# Mutating a nanobody against a bacterial Bro-N domain-containing protein

Our target is a bacterial Bro-N domain-containing protein, or possibly one domain of it: MVDKPNKLIVFQSKEIRRIWHEDEWYYSVVDIVAALTDSTNPRDYWYKMKIRVKEEDGFEPSTVCRQLKVEAPDGKMRATDCSNTEGVLRIIQ

Our starting binder is a nanobody of 114 residues: QVQLVESGGGLVQAEGSLRLSCLVSGDVRFLIDIGWYRQAPGKQREFVARIRLLEPIEYADSVRGRFTISKDNSKKTLYLQMGSLQPEDTAVYYCRLGGKGDYWGQGTQVTVSS

Predicted starting complex, target first:
């Protein structure tokens, strides 16, 4: 039985990592991109997307992101870009 | 600016199937906060199905199990696969995009004959 309380949710049939930070949930942006795009390389997609959003909108996605530690597949905690729901909406819309 | 154009409606016999499409154009990166509504003659517009960020896909009780919402982000197209159609499903079907704005398509007519 896999223990996933509060750290993992399912969105569009994909698992999204999250962490409670500053009284709200922050979500792994790479995991959201993976769910939205079905990309085989969501980390690369996210990297390119950050550049594209800045060029198109003049908005730096990093301003709504935090480097927060979430569990990697190997079980280690690693920092990755995370954002709250509002920040994710600013990035993807 | 964003525009939504529905297509795929028509006349179909009861128990038949149709697939509706909604093509989204303009400044939209991903199809999220997007869904289908319908309006039968003399009735108020009602919710059918929608996709929202970080939520399970939602369906109206009257269509659950018969209709399937889906999307293809690369084609900027939202779909509604309608199965086991009944005369009560006769309506104009509208695509709606929420979020920063509130955008609606012109609608596509679905008529289910017995």
């Amino acid at each position: 039985m896999v223990d996933k309380p509060n750290k993992l949710i399912v969105f569009q049939s994909k698992e999204i990592r999250r962490i409670w930070h500053e009284d709200e949930w922050y979500y792994s942006v790479v995991d959201i991109v993976a769910a939205l795009t079905d990309s085989t390389n969501p980390r690369d997609y996210w990297y390119k997307m950050k550049i594209r959003v800045k060029e198109e909108d003049g908005f730096e996605p990093s301003t709504v992101c935090r480097q927060l530690k979430v569990e990697a597949p190997d079980g280690k905690m690693r920092a990755t870009d995370c954002s709250n729901t509002e920040g994710v909406l600013r990035i993807i819309q | 600016q964003v525009q939504l154009v529905e297509s795929g409606g028509g006349l179909v016999q009861a128990e038949g199937s149709l697939r509706l499409s909604c093509l989204v154009s303009g400044d939209v990166r991903f199809l999220i906060d997007i869904g289908w509504y319908r309006q039968a003659p003399g009735k108020q517009r009602e919710f059918v199905a929608r996709i929202r960020l970080l939520e399970p896909i939602e369906y109206a009780d009257s269509v659950r199990g018969r209709f399937t919402i889906s999307k293809d982000n690369s084609k900027k197209t939202l779909y509604l696969q309608m199965g086991s159609l009944q005369p009560e499903d006769t309506a104009v079907y509208y695509c709606r995009l929420g979020g920063k704005g509130d955008y609606w398509g012109q609608g596509t007519q679905v008529t289910v004959s017995s």

The site is largely hydrophobic. The target's helices supply I32, L36, Y45, M49, T85, V88 and I92, its strands I9, F11, I16 and Y27, and its loops Q12, S13, T37 and Q93. The nanobody meets it with its binding loops, CDR1, CDR2 and CDR3. We number each chain sequentially, without an antibody scheme.

Every structure and binding outcome here comes from computational prediction, and none is measured. Each round mutates the best design so far, which we call the working design, and is judged against it.

1. We begin with R29→L, L54→I and G99→F. In CDR1, R29 forms salt bridges with target E56 and D57. In CDR2, L54 rests on target F11, Y27 and I32, while G99 in CDR3 grazes target Q93. The variant is predicted to bind much more weakly. It has no reliable placement on the target, so we can only infer a cause: leucine cannot form salt bridges, and the other new side chains may fit poorly.

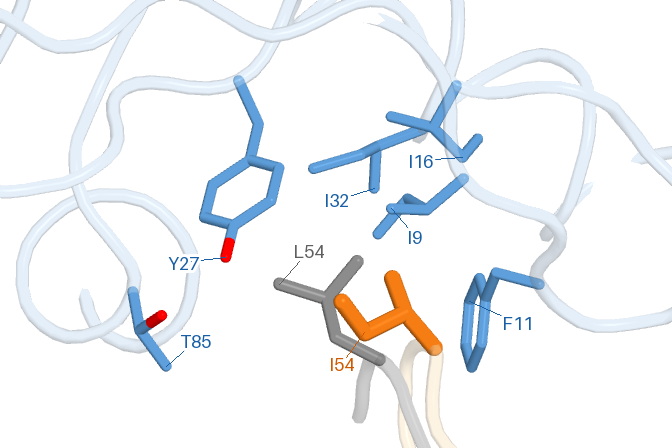
L54→I is laid onto the earlier pose near target F11, Y27 and I32, with the old side chain gray, the new one orange and target residues blue. The close-ups each come from a single predicted structure, whose polar contacts are dashed; a bond that most other predictions lack is treated as absent in the text.

2. Next come F30→G and E55→V. The F30 ring sits among target L36, T37, Y45, M49 and I92, whereas E55 only brushes target F11. Predicted binding is weaker, and the binder's position becomes uncertain. Glycine has no side chain to cover that hydrophobic patch, making it the likelier cause.

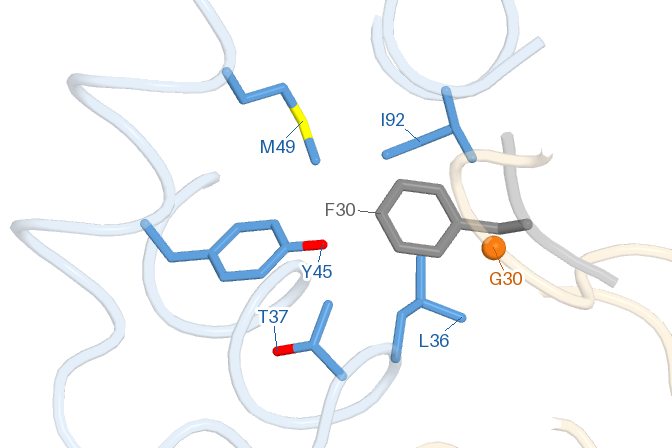
F30→G is shown among target L36, T37, Y45, M49 and I92.

3. In CDR3 we try G98→A and K100→R. G98 just reaches Q93, the last residue of this target chain, and K100 lies against it. This pair is predicted to bind more tightly, and both mutations enter the working design. A98 and R100 each make a backbone hydrogen bond to target Q93, which may anchor the loop. That apparently outweighs R100 lying against the similarly charged target R90, and R29 losing contact with target I92.

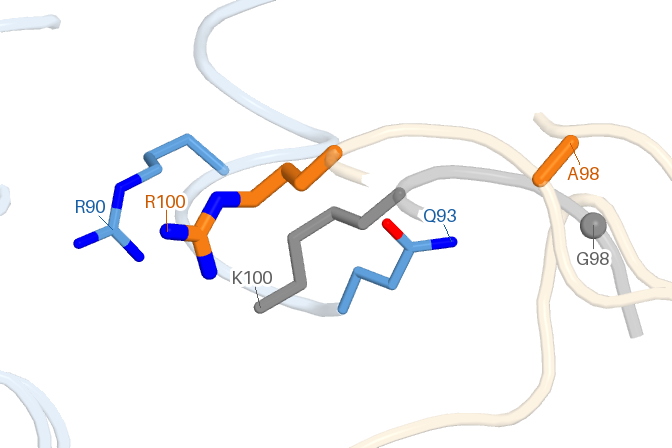
K100→R and G98→A appear beside target R90 and Q93.

4. Now consider R29→F, E55→N and R100→T. R29 pairs with target E56 and D57 and hydrogen-bonds to the target backbone, E55 skims target F11, and R100 contacts target R90 and Q93. Binding is predicted to be far weaker, with no dependable arrangement of the complex. Phenylalanine cannot supply the polar interactions of R29, although the other mutations may share the blame.

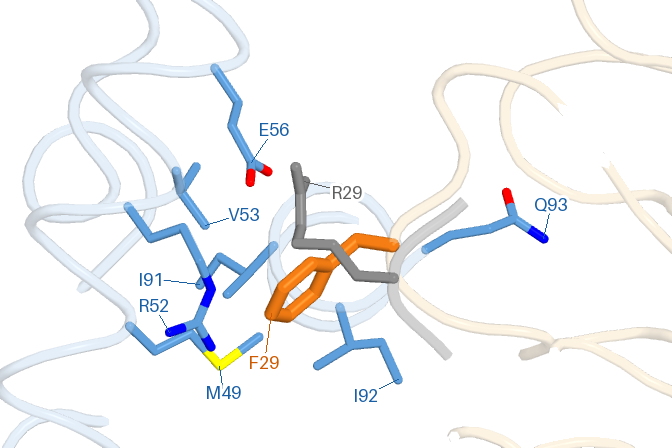
R29→F is overlaid on the earlier pose near target V53, E56 and I92.

5. We turn to L31→V, I32→T and D33→E in CDR1. L31 has no consistent contact, and D33 lightly meets target L89 and Q93. The binder's I32 leans on target F11 and I92 and makes a backbone hydrogen bond to Q93. The result is predicted to bind more tightly, so we keep all three.

The new side chains touch the target faintly at most, but the whole binder shifts. F30 gains a hydrogen bond with target L36, backbone to backbone, and I51 reaches target F11. R29 leaves target V53, E56 and D57 for T37. The gain may come from this reseating, and the original salt bridges appear dispensable in the new position.

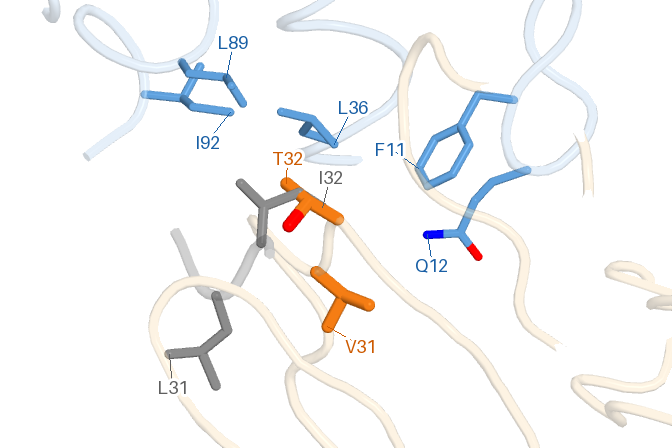
Binder I32→T and L31→V are drawn with target F11, Q12, L36 and I92.

6. This round combines R29→T, R52→P and L53→Y. R29 now lies on target T37, the binder's R52 grazes target F11, and L53 nestles against target F11 and L36. The combination is predicted to bind much more weakly and cannot be placed with confidence. Proline may distort CDR2, and tyrosine may be too large for the leucine's space.

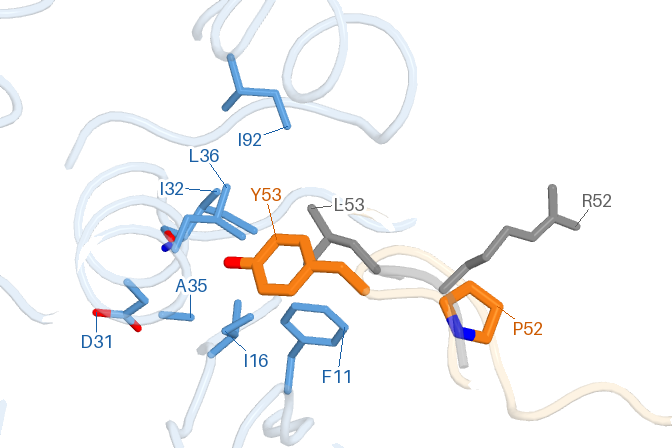
L53→Y and R52→P are laid onto the earlier pose near target F11, I32 and L36.

7. What about R29→N, V31→M and R52→W? R29 contacts target T37, V31 skims target F11, Q12 and L36, and R52 just reaches F11. Predicted binding falls sharply, leaving no trustworthy structure to inspect. Such modest contacts do not explain the loss, though the bulkier methionine and tryptophan might crowd the interface.

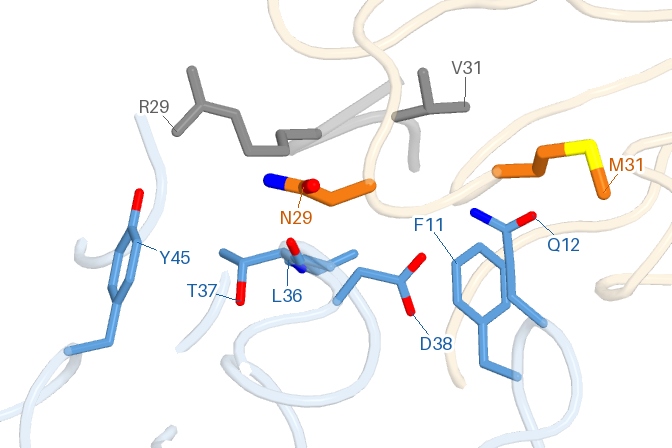
R29→N and V31→M are overlaid on the earlier pose beside target Q12, L36 and T37.

8. We pair R29→Y with T32→I, restoring the original isoleucine. R29 rests on target T37, while T32 brushes target F11, L36 and I92. This variant is predicted to bind far more weakly, and its placement is unresolved. Earlier designs accommodate the isoleucine, which casts suspicion on R29→Y, but they sit differently on the target.

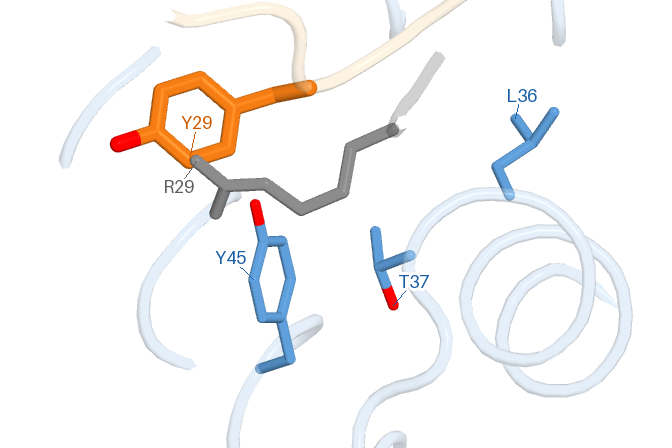
R29→Y is shown with target L36, T37 and Y45.

9. Here the mutations are V28→T and T32→W. V28 grazes target L36, and T32 has only a light touch on target F11, L36 and I92. Tighter binding is predicted, and both join the working design. W32 lies against target I92 and Q93, and L53 gains contact with the target's I32. T28 stays peripheral, so the large ring filling spare room is the likelier explanation, though neither mutation is tested alone.

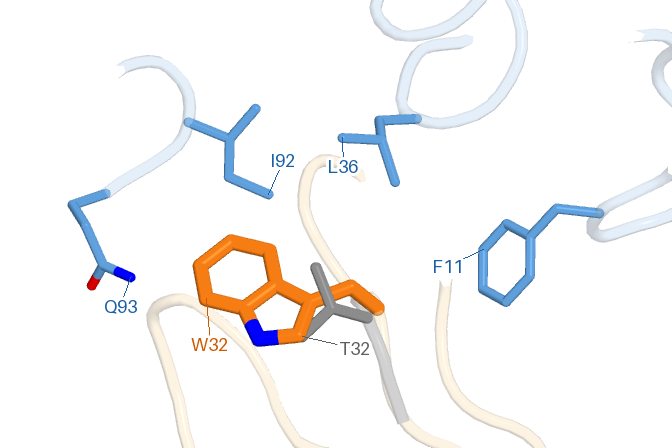
T32→W appears among target F11, L36, I92 and Q93.

10. We move to F30→M and L54→Y. F30 occupies the patch around target Y45 and M49, and L54 now fits against target Y27, I32, T85 and V88. The pair is predicted to bind much more weakly, with no convincing complex. Flexible methionine may replace a flat ring poorly, while tyrosine may overfill the leucine's site.

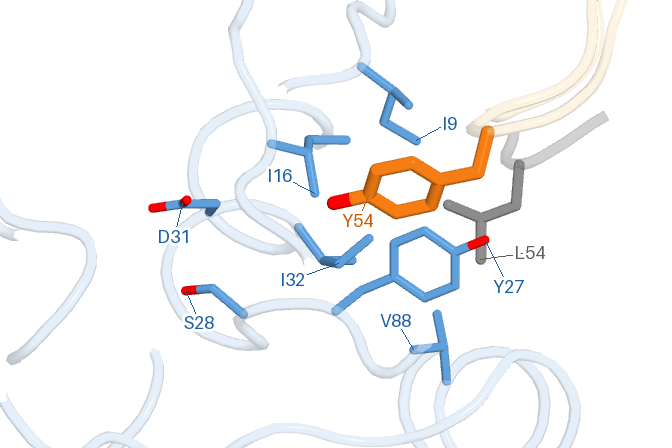
L54→Y is laid onto the earlier pose near target Y27, I32 and V88.

11. At the same positions we try F30→L and L54→Q, again altering the ring beside target Y45 and the leucine beside target Y27. Expected binding is far weaker, and no clear placement emerges. Leucine offers less surface than phenylalanine, and glutamine would put a polar amide among mostly nonpolar neighbors. Either could account for the loss.

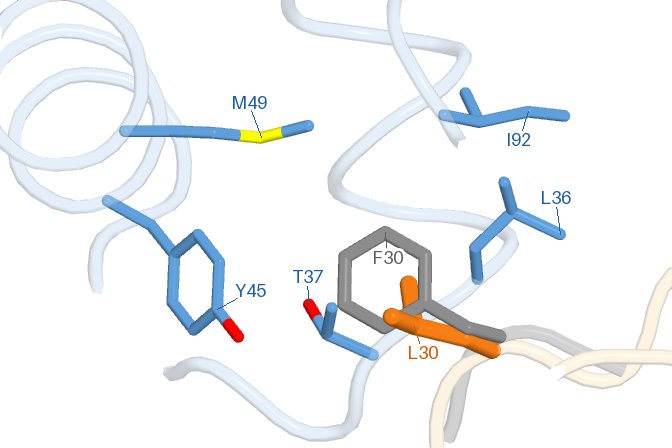
F30→L is overlaid on the earlier pose among target L36, Y45, M49 and I92.

12. Now F30→L comes with R52→K and R100→G. F30 covers its hydrophobic patch, R52 skims target F11, and R100 hydrogen-bonds to the backbone of target I92 and Q93. The trio is predicted to bind much more weakly, its position left in doubt. The recurrence of F30→L suggests that hydrophobicity alone is insufficient there, but glycine may also loosen CDR3's hold.

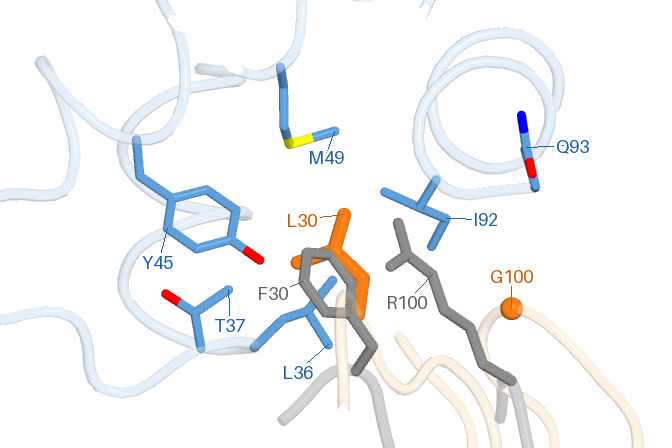
F30→L and R100→G are drawn with target Y45, M49, I92 and Q93.

13. In CDR2 we make L53→G and L54→A. Together these leucines cover target F11, Y27, I32, L36, T85 and V88. The prediction is for much weaker binding, without a reliable bound arrangement. Trimming both side chains probably leaves too little hydrophobic surface buried.

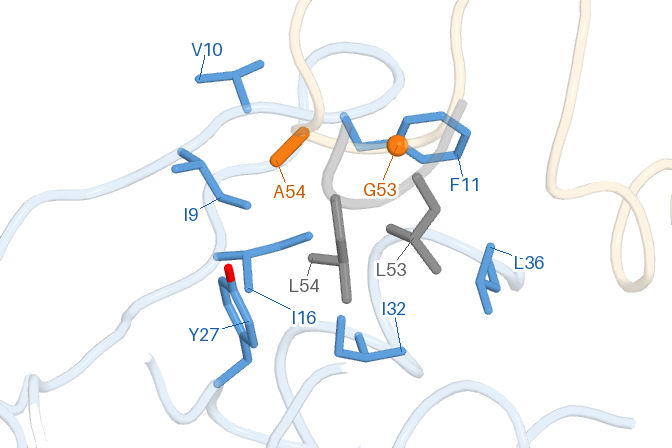
L53→G and L54→A are laid onto the earlier pose near target F11, Y27, I32 and L36.

14. Next we introduce F30→Y and L53→Y. F30 lies by target Y45 and M49, and L53 against target F11, I32 and L36. This design is predicted to bind far more weakly and cannot be positioned reliably. Each tyrosine adds bulk and a hydroxyl, which may be costly to bury without a hydrogen-bond partner.

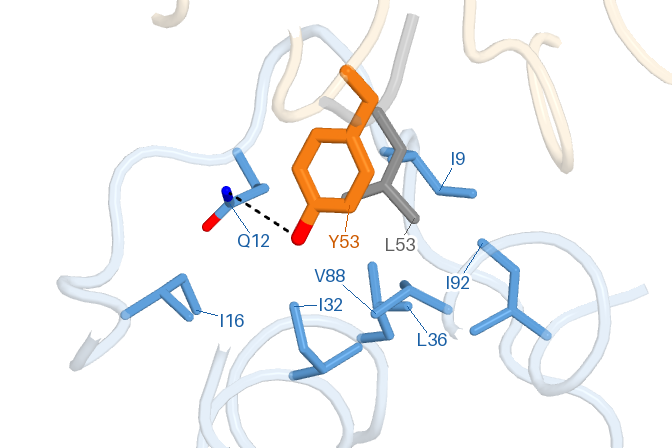
L53→Y is shown among target I16, I32, L36 and V88.

15. Take R29→F and L53→F, replacing the arginine on target T37 and the leucine on target F11, I32 and L36. Modelled binding weakens greatly, and the complex is poorly defined. Phenylalanine has no hydroxyl, so size or shape could explain why neither ring succeeds at position 53. Losing R29 remains another explanation.

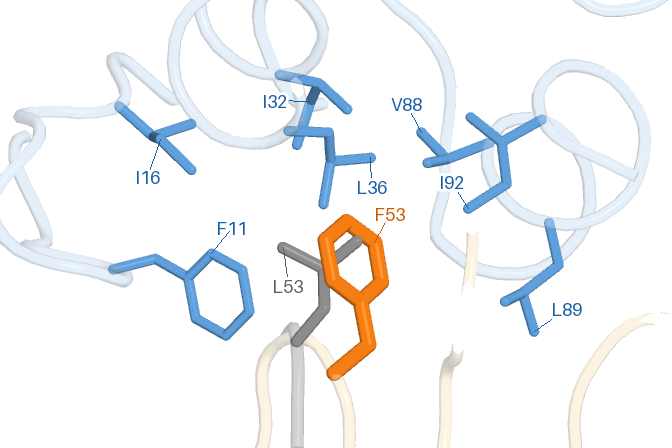
L53→F appears beside target F11, I32, L36 and I92.

16. We try R52→V and L54→V. R52 brushes target F11, and L54 fits against target Y27, I32, T85 and V88. The variant is predicted to bind much more weakly, but here we can inspect its contacts. V54 lies toward the strands, on target I9, F11 and Y27, while V52 and W32 reach target L89. Meanwhile F30 loses its packing against target L36, M49 and I92. The shorter side chains may reseat the binder, gaining some contacts at the expense of F30's.

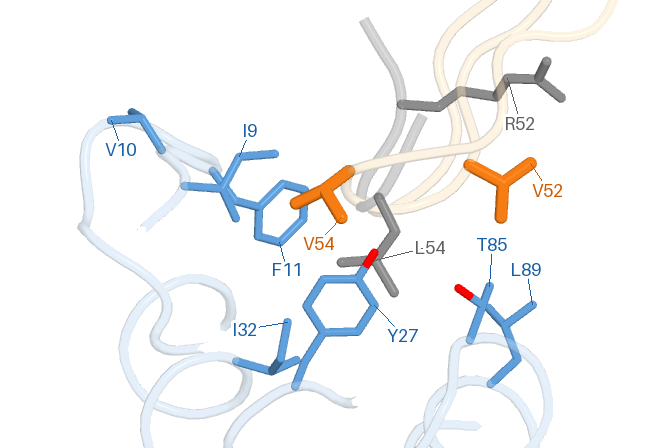
L54→V and R52→V are drawn with target I9, F11, Y27 and L89.

The best design overall is the one from round 9, predicted to bind far more tightly than the start. It carries V28→T, L31→V, I32→W (by way of threonine), D33→E, G98→A and K100→R.

Here is its sequence: QVQLVESGGGLVQAEGSLRLSCLVSGDTRFVWEIGWYRQAPGKQREFVARIRLLEPIEYADSVRGRFTISKDNSKKTLYLQMGSLQPEDTAVYYCRLAGRGDYWGQGTQVTVSS

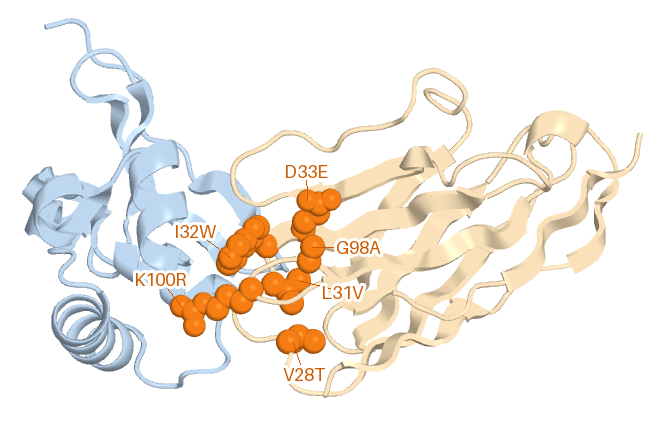
The final complex shows the target in pale blue and the binder in pale orange, with side chains that differ from the start as orange spheres.

So what does this target want? The predictions favor a closely fitted hydrophobic core on the binder: phenylalanine at 30 for the patch around target Y45 and M49, and leucines at 53 and 54 for the surface around target F11, Y27 and I32. They also favor a large aromatic, tryptophan, at binder position 32, against target I92 and Q93.

Around that core, the confidently modelled final interface has I51 on target F11 and R29 on target T37. R100 hydrogen-bonds to the target's terminal backbone, while framework K71 and N73 hydrogen-bond to the target loop at Q12 and S13.

The predictions disfavor shrinking, enlarging or adding polarity to binder positions 30, 53 and 54, and even conservative swaps appear only in losing variants. Every variant replacing the binder's R29 or R52 also loses ground, although their final contacts are modest. Since the mutations always come in groups, these preferences remain inferences. They point toward preserving the core side chains and seeking gains at the loosely engaged positions beside them in CDR1 and CDR3.